Scientist: The target is an antitoxin Xre/MbcA/ParS-like toxin-binding domain-containing protein from Rhodanobacteraceae: MRQAVRSSKASDSLRNVSEELRGLDRVRDAAVQRAFSVLEEQHAAIAHLVIQSIGDRQRAARWMCMHQRAFGGRSAYDLLAEGDVDTVCDRLTANMPVPTIASQRDAAY

The starting design is a nanobody: QLQLVESGGGLVQAGGSMRLSCAASRNTDDFVTGWHRQAPGKQRELVAKILLSYTREADSVKGRFTISRDNTKNTVYLQMNSLKVEDTAVYYCAAYDLSQGQYYWGQGTQVTVSS

Co-folded model of the target and the binder:
């Protein structure tokens, strides 16, 4: 009745949900990496910029797919598909430190 | 590592034009390069930046100043049109290394706009 069998059934149902979601995550992750390979082929300079700005290729590939408030809830791929390179580059270069005080060790001011 | 040399500054009348050049000692494809300026008694401010084909000019100079580059010469340019007295400053070429998170600076070139 409503005993260990129901608890076991509820646990099996959540296990199935978890396994399905993990399966979809694996498919998505593979697609994320394939998409970045397309970017490298078709827009090598942008792919290089994303890797340089984000830190590594795997993180760059995921960053390209993120829905971002700066993009109106769209991804960087959505903007590039519309021909909007400038907004993506604006976002990537926004992480540059703003020099408010001359570095005492790095440059002649 | 990376050396930047500005040229092209000098004296110009208001309403005139001038082009600044920044020669880099090596390829800058992995750098955000650009121009900053510092007027007497003021803080240094970004004027324009370029990365590959992406360009952005500061609002205060948009429509009057244009940044560009010549890949074959490792050189970045700032074309300054419709110059105003308030554009008088020392102009610095800068390159930001995205992988190292470090700026490299030129020595600066004086631009003086007379009325």

How does it sit, numbering each chain sequentially?

Colleague: Every structure and every gain, loss or tie here is computed rather than measured. In the binder's CDR1, Asp30 hydrogen-bonds to target His48, and Val32 rests against target Met96. In CDR2, Leu51 and Leu52 meet target Leu49 and Ala45 respectively, Lys49 hydrogen-bonds to target Thr93, and Tyr54 and Arg56 both engage target Asp90. CDR3 reaches target Gln52 and the target loop carrying Met96, Pro97 and Pro99.

Scientist: How would you describe the impact of D30L+Y96I+Y103D on predicted binding?

Colleague: Strongly negative, most likely. The variant has no reliable pose. Leucine cannot make binder Asp30's hydrogen bond to target His48, and the two CDR3 tyrosines that lay against target Pro97 are gone. Aromatic rings stack well on proline, but any of these edits could be responsible.

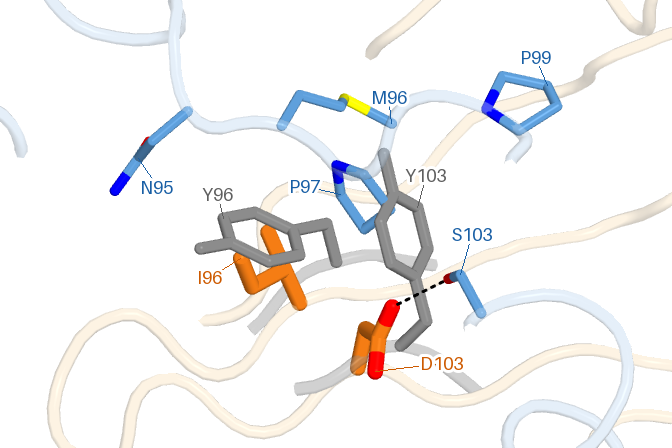
Binder edits Y103D and Y96I, with old side chains in gray, new ones in orange, and target residues including Met96, Pro97 and Pro99 in blue. Each close-up shows one of several predicted models, with close polar atoms joined by dashes; the text follows the consensus of the predictions, so the two can differ.

Scientist: Estimate whether R56V+S99H+Y103M improves, impairs or maintains binding.

Colleague: It is predicted to impair it severely, and its placement is uncertain. Valine gives up binder Arg56's salt bridge to target Asp90, and methionine removes the ring from target Pro97 and Pro99. Binder Ser99, which had a backbone hydrogen bond with target Gln52, changes too, so the causes cannot be separated.

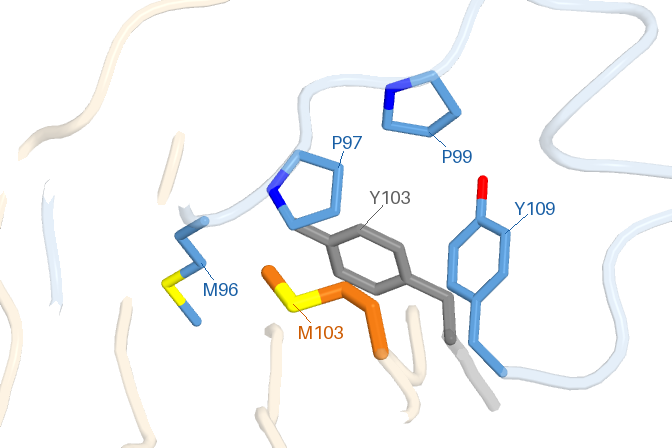
Binder edit Y103M with target Met96, Pro97 and Pro99.

Scientist: Is the L98F variant expected to be a poorer binder than the best design so far?

Colleague: Yes, a poorer one. Leu98 in CDR3 leaned on target Gln52, and with phenylalanine no dependable pose emerges. Perhaps the larger ring does not fit the way this design sits.

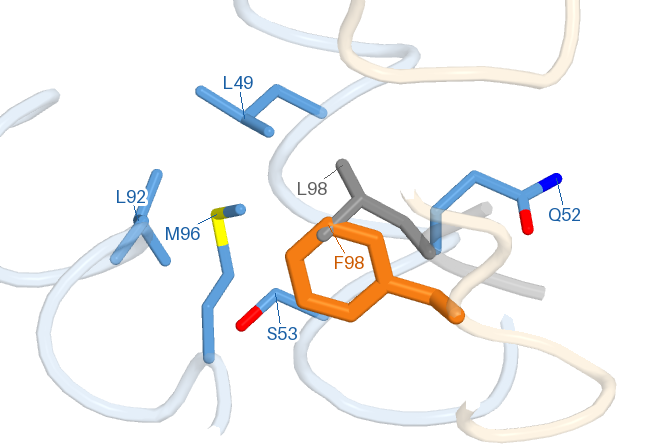
Binder edit L98F with target Leu49, Gln52 and Met96.

Scientist: What is the predicted impact of Q102H?

Colleague: Negligible, most likely. Neither side chain at this CDR3 position keeps hold of the target. The starting design remains the best so far.

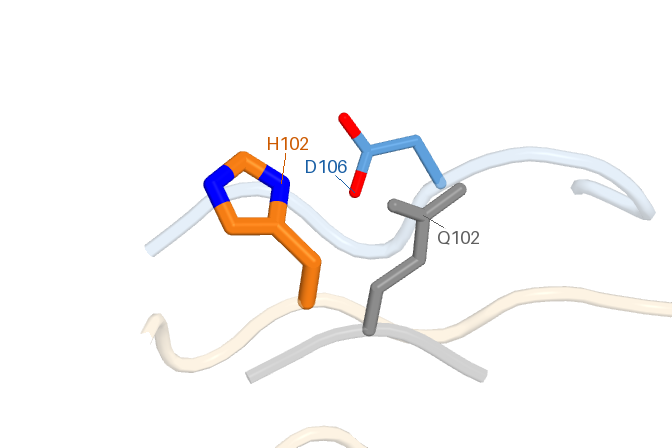
Binder edit Q102H with target Asp106.

Scientist: Would L52G+Y54W+L98F improve, impair or maintain binding?

Colleague: It is predicted to improve it, and all three edits carry forward. The pose shifts, and binder Phe98 lies against target Leu49 and Met96, hydrophobic partners that suit its ring. In CDR2, Trp54 covers target Asp86, Cys89 and Asp90 as tyrosine did, adds Val85, and hydrogen-bonds to Asp86 instead of Asp90. Binder Gly52 only grazes target Ala45, which binder Leu51 now reaches, while binder Val32 gains target Thr93. Since L98F alone was unfavorable, the CDR2 edits probably let the binder settle where the ring fits.

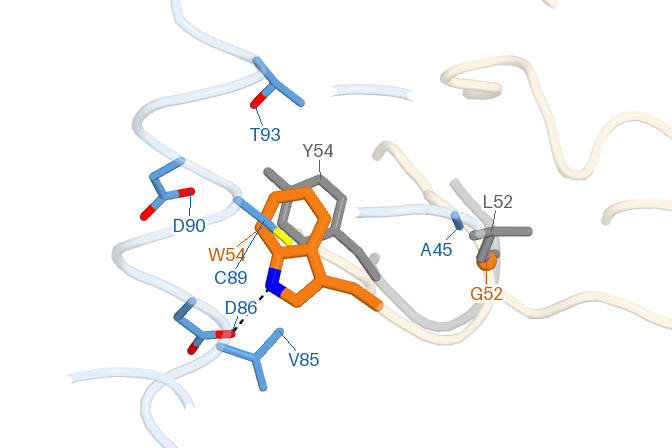
Binder edits Y54W and L52G with target Ala45, Val85, Asp86, Cys89 and Asp90.

Scientist: Is D97E+G101A+Y104V modelled as a poorer binder than that design?

Colleague: Yes, poorer. These CDR3 positions are peripheral: 97 and 104 lose faint contacts with target Gln52 and Gln104, while the new alanine brushes target Pro97. The binder also moves, and its Trp54 no longer rests on target Asp90, so the cost may be indirect, through loop shape.

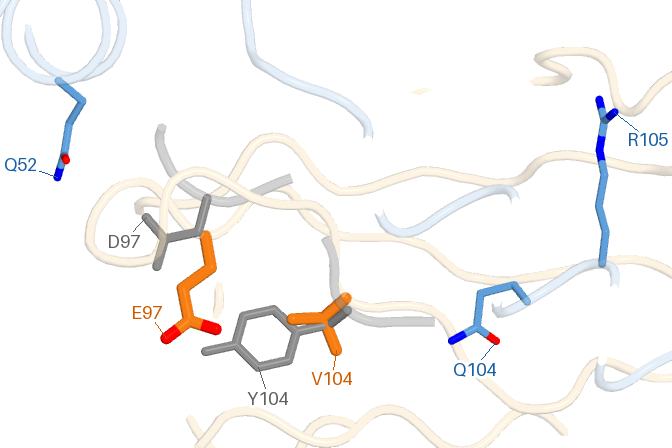
Binder edits Y104V and D97E with target Gln52, Gln104 and Arg105.

Scientist: How would you describe the effect of W54I+T55H+F98Y?

Colleague: Very negative in the prediction, with no trustworthy pose. Isoleucine lacks binder Trp54's broad face and its hydrogen bond to target Asp86, and tyrosine adds a hydroxyl to the ring that met target Leu49 and Met96. Either could hurt. Binder Thr55 had no lasting contact to lose.

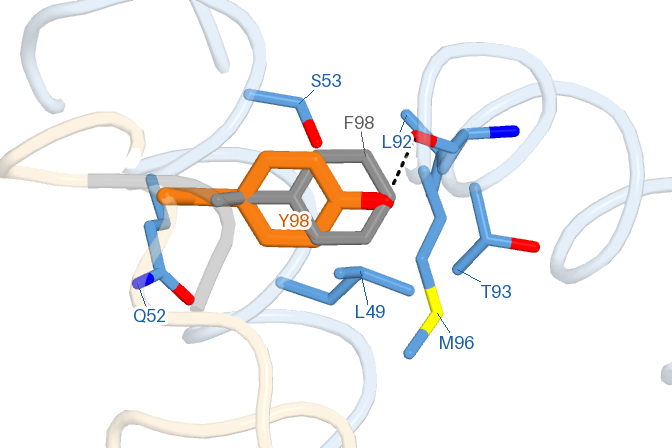
Binder edit F98Y with target Leu49, Leu92 and Met96.

Scientist: Estimate whether F98L improves, impairs or maintains binding.

Colleague: It is expected to impair it greatly. Without the ring against target Leu49 and Met96, the binder cannot be placed reliably. Leucine was preferred in the starting design, yet alongside binder Gly52 and Trp54 the preference reverses. This position's needs depend on the rest of the interface.

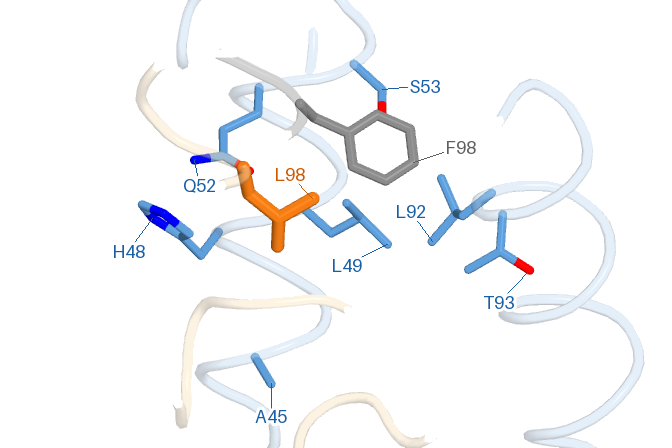
Binder edit F98L, laid onto the earlier design's pose, with target Leu49, Gln52 and Leu92.

Scientist: Is D30P+R56S+F98D+Y104R predicted to bind less well than the best design so far?

Colleague: Yes, far less well, and its pose is unresolved. Aspartate puts a charge where binder Phe98 met hydrophobic residues, and serine forfeits binder Arg56's salt bridges to target Asp86 and Asp90. Both look costly, though replacing binder Asp30 beside target His48, or the marginal binder Tyr104, may contribute.

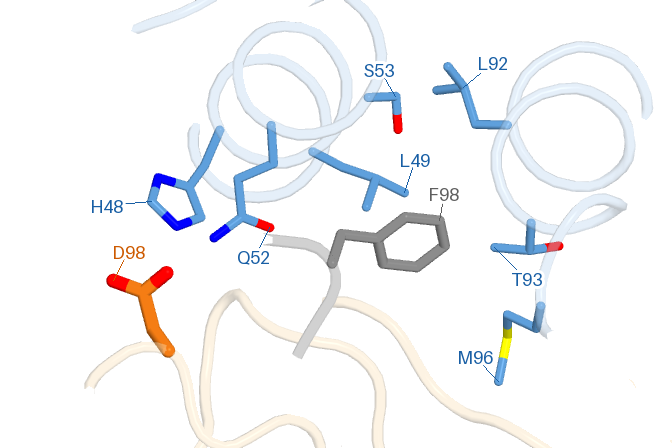
Binder edit F98D, laid onto the earlier design's pose, with target Leu49, Leu92 and Met96.

Scientist: What impact is computed for Q102N?

Colleague: Negligible, most likely. Binder Gln102 only skims target Ala107, and the shorter asparagine lets that go at no apparent cost. Glutamine stays.

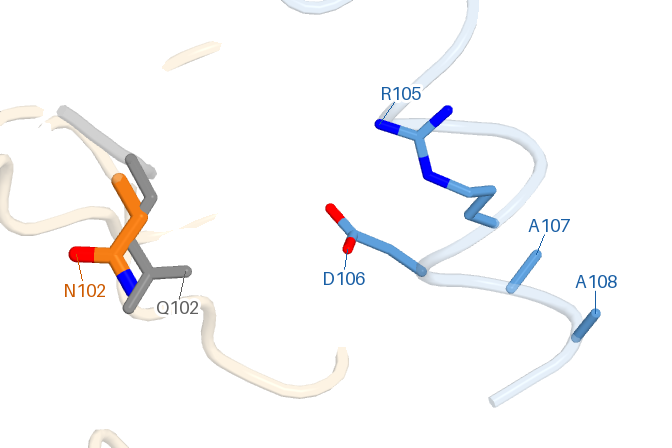
Binder edit Q102N with target Arg105 through Ala108.

Scientist: Does V32L improve, impair or maintain predicted binding?

Colleague: It likely impairs it badly. Val32 in CDR1 nestles against target Thr93 and Met96, and leucine leaves no convincing pose. Both are hydrophobic, so size or branching is probably the issue.

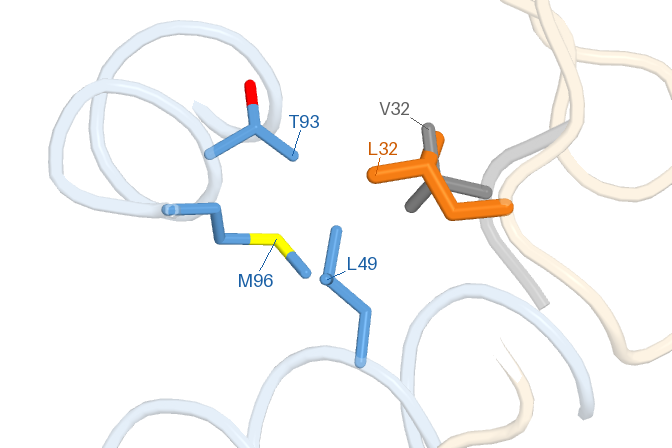
Binder edit V32L with target Leu49, Thr93 and Met96.

Scientist: Is the Q102T variant a poorer binder than the best design so far?

Colleague: No, it is predicted to be about equivalent, and is not kept. Threonine also drops the glancing contact with target Ala107, which again seems to matter little.

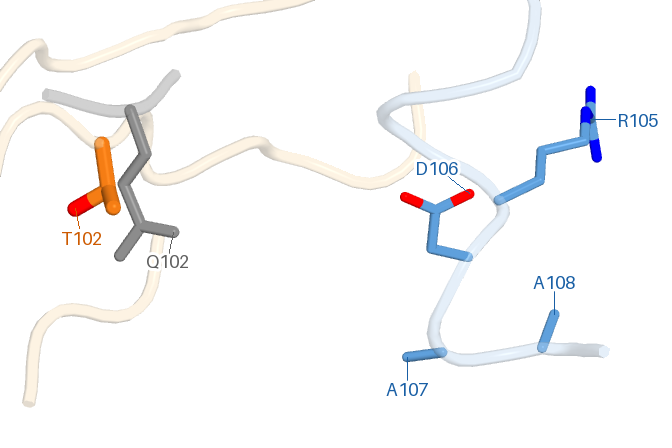
Binder edit Q102T with target Arg105 through Ala108.

Scientist: How would you describe the impact of D29G+V32Y+L51K+F98I?

Colleague: Strongly negative, by prediction, with no settled pose. Binder Asp29 hardly reached target Ala45, but the other edits alter the hydrophobic center. Tyrosine may crowd target Thr93 and Met96, lysine brings charge toward target Ala45 and Leu49, and isoleucine removes the CDR3 ring. Their shares of the loss are unknown.

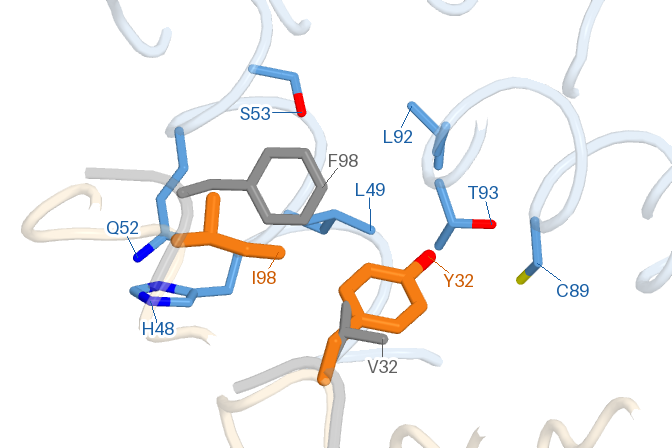
Binder edits F98I and V32Y, laid onto the earlier design's pose, with target Leu49, Gln52 and Thr93.

Scientist: Estimate whether D30S+V32L+Q102T+Y103T improves, impairs or maintains binding.

Colleague: It is predicted to impair it sharply, leaving the pose in doubt. V32L was very damaging alone and may suffice, whereas Q102T was neutral. That obscures any effect of removing binder Asp30 from target His48, or binder Tyr103 from target Met96, Pro97 and Pro99.

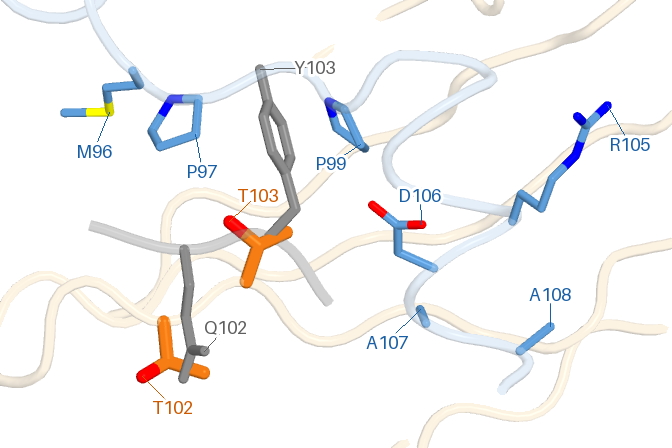
Binder edits Y103T and Q102T with target Met96, Pro97, Pro99 and Ala107.

Scientist: Is V32L+L51I+S99Q+Q102E expected to be a poorer binder than the best design so far?

Colleague: Yes, poorer. In a shifted pose, binder Leu32 keeps target Thr93 and Met96, but binder Ile51 holds target Leu49 without Ala45. In CDR3, Gln99 scarcely meets target Gln52, Glu102 has no stable partner, and Tyr96 leaves target Pro97, although binder Arg56 gains packing against target Asp90. The loss is milder than with V32L alone, so the other edits may partly accommodate leucine.

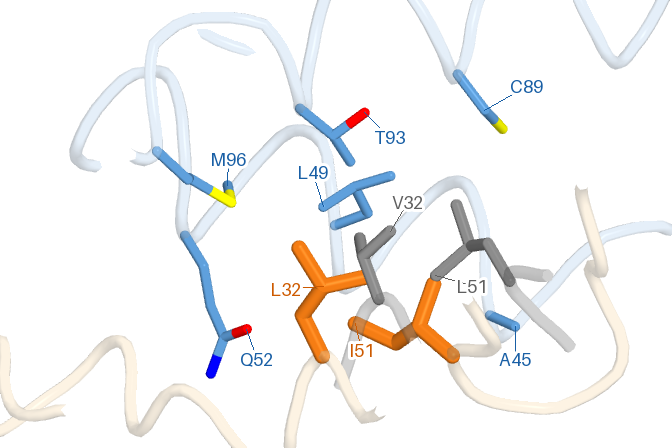
Binder edits V32L and L51I with target Ala45, Leu49, Thr93 and Met96.

Scientist: What is the predicted impact of T33V+L51F+E57L+Y103T?

Colleague: Positive, most likely, and this becomes the best design so far. Where binder Leu51 met target Ala45 and Leu49, phenylalanine spans His48, Leu49 and Gln52 along the helix. Binder Val33 and Leu57 pick up light contacts with target Met96 and Val98 respectively, while binder Thr103 gives up tyrosine's hold on that loop.

As the pose shifts, binder His36 reaches target Met96, and binder Asp30 trades packing against target His48 for a hydrogen bond to it and contact with target Gln52. Binder Trp54 stops resting on target Val85 and Asp86. The broader ring on the helix plausibly helps, but no edit is isolated.

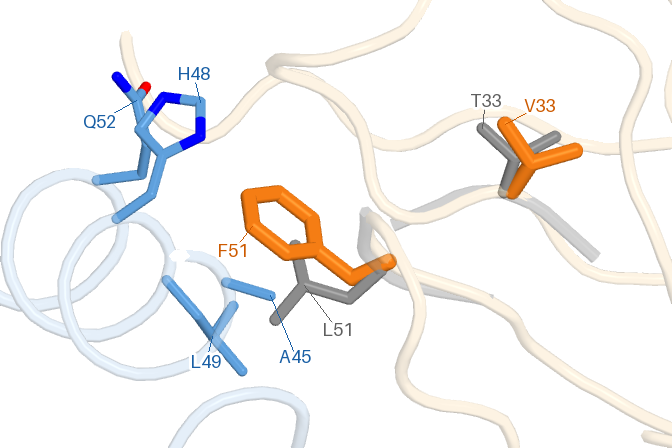
Binder edits L51F and T33V, the old binder laid onto the new pose, with target Ala45, His48, Leu49 and Gln52.

Scientist: Would G34Y+R56K+A94S improve, impair or maintain binding?

Colleague: It is computed to impair it heavily. Binder Gly34 and Ala94 both just brushed target Met96. Now the binder's Tyr34 presses on that methionine while its Val32, His36 and Ser94 lose it, suggesting that the bulky ring displaces them. Binder Lys56 bridges only to target Asp90, where arginine's wider charged group also held Asp86. The shifted pose brings binder Tyr96 and Trp105 onto the target loop, evidently without compensating.

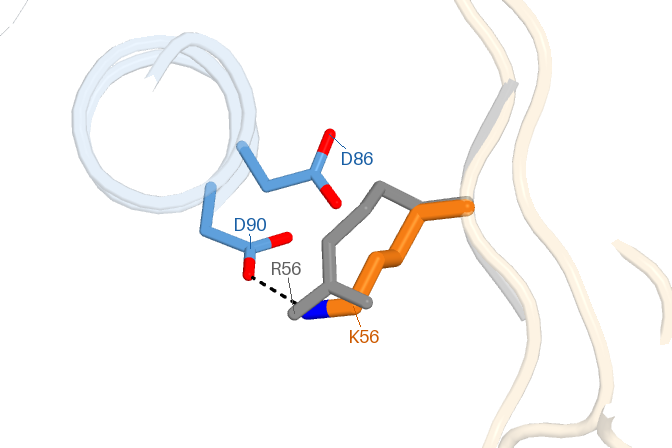
Binder edit R56K, the old binder laid onto the new pose, with target Asp86 and Asp90.

Scientist: Is the G52D variant a poorer binder than the best design so far?

Colleague: No, it is predicted to be a better one, and the edit is kept. Gly52 in CDR2 no longer had a consistent contact, and aspartate reaches target Ala45. Filling that gap may help, though the contact does not explain any role for the charge.

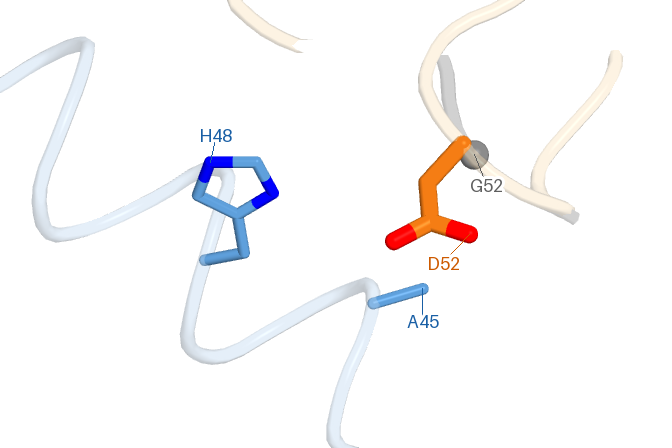
Binder edit G52D with target Ala45 and His48.

Scientist: Which design is best overall?

Colleague: The one carrying T33V+L51F+L52D+Y54W+E57L+L98F+Y103T relative to the start. It is predicted to bind far better, with moderate confidence in its interface. Its sequence is: QLQLVESGGGLVQAGGSMRLSCAASRNTDDFVVGWHRQAPGKQRELVAKIFDSWTRLADSVKGRFTISRDNTKNTVYLQMNSLKVEDTAVYYCAAYDFSQGQTYWGQGTQVTVSS

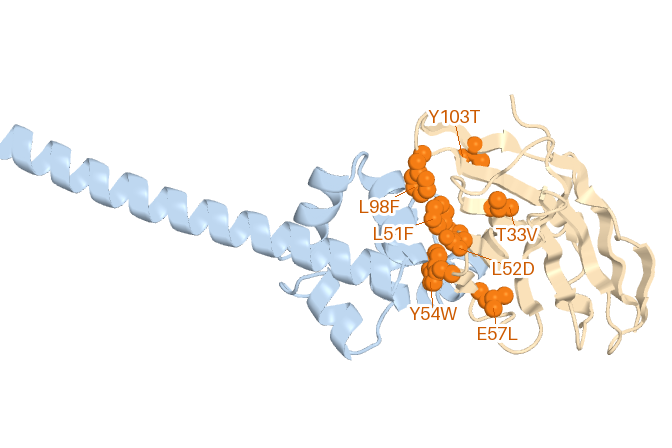
The whole final complex, with the target in pale blue, the binder in pale orange, and side chains that differ from the start as orange spheres.

Scientist: What does this target want from a binder?

Colleague: The predictions favor aromatic rings on the helix around target Leu49 and Gln52, supplied by binder Phe51 and Phe98, the latter paying off only alongside the CDR2 edits. Nearby, binder Asp30 hydrogen-bonds to target His48, and binder Asp52 does better than glycine beside target Ala45. Target Met96 sits among the binder's compact Val32 and framework His36 and Leu46. The acidic target pair Asp86 and Asp90 suits positive charges and hydrogen-bond donors: binder Arg56 bridges both, binder Lys49 pairs with Asp90, and binder Trp54 bonds to Asp86 while covering target Cys89.

The predictions argue against enlarging binder Val32 or returning Phe98 to leucine in this setting. Less directly, they disfavor bulk at binder position 34, charge at 51 or 98, and replacing Arg56. Binder position 102 tolerates several polar residues, and Tyr103 can be given up, at least alongside the edits that accompany it here.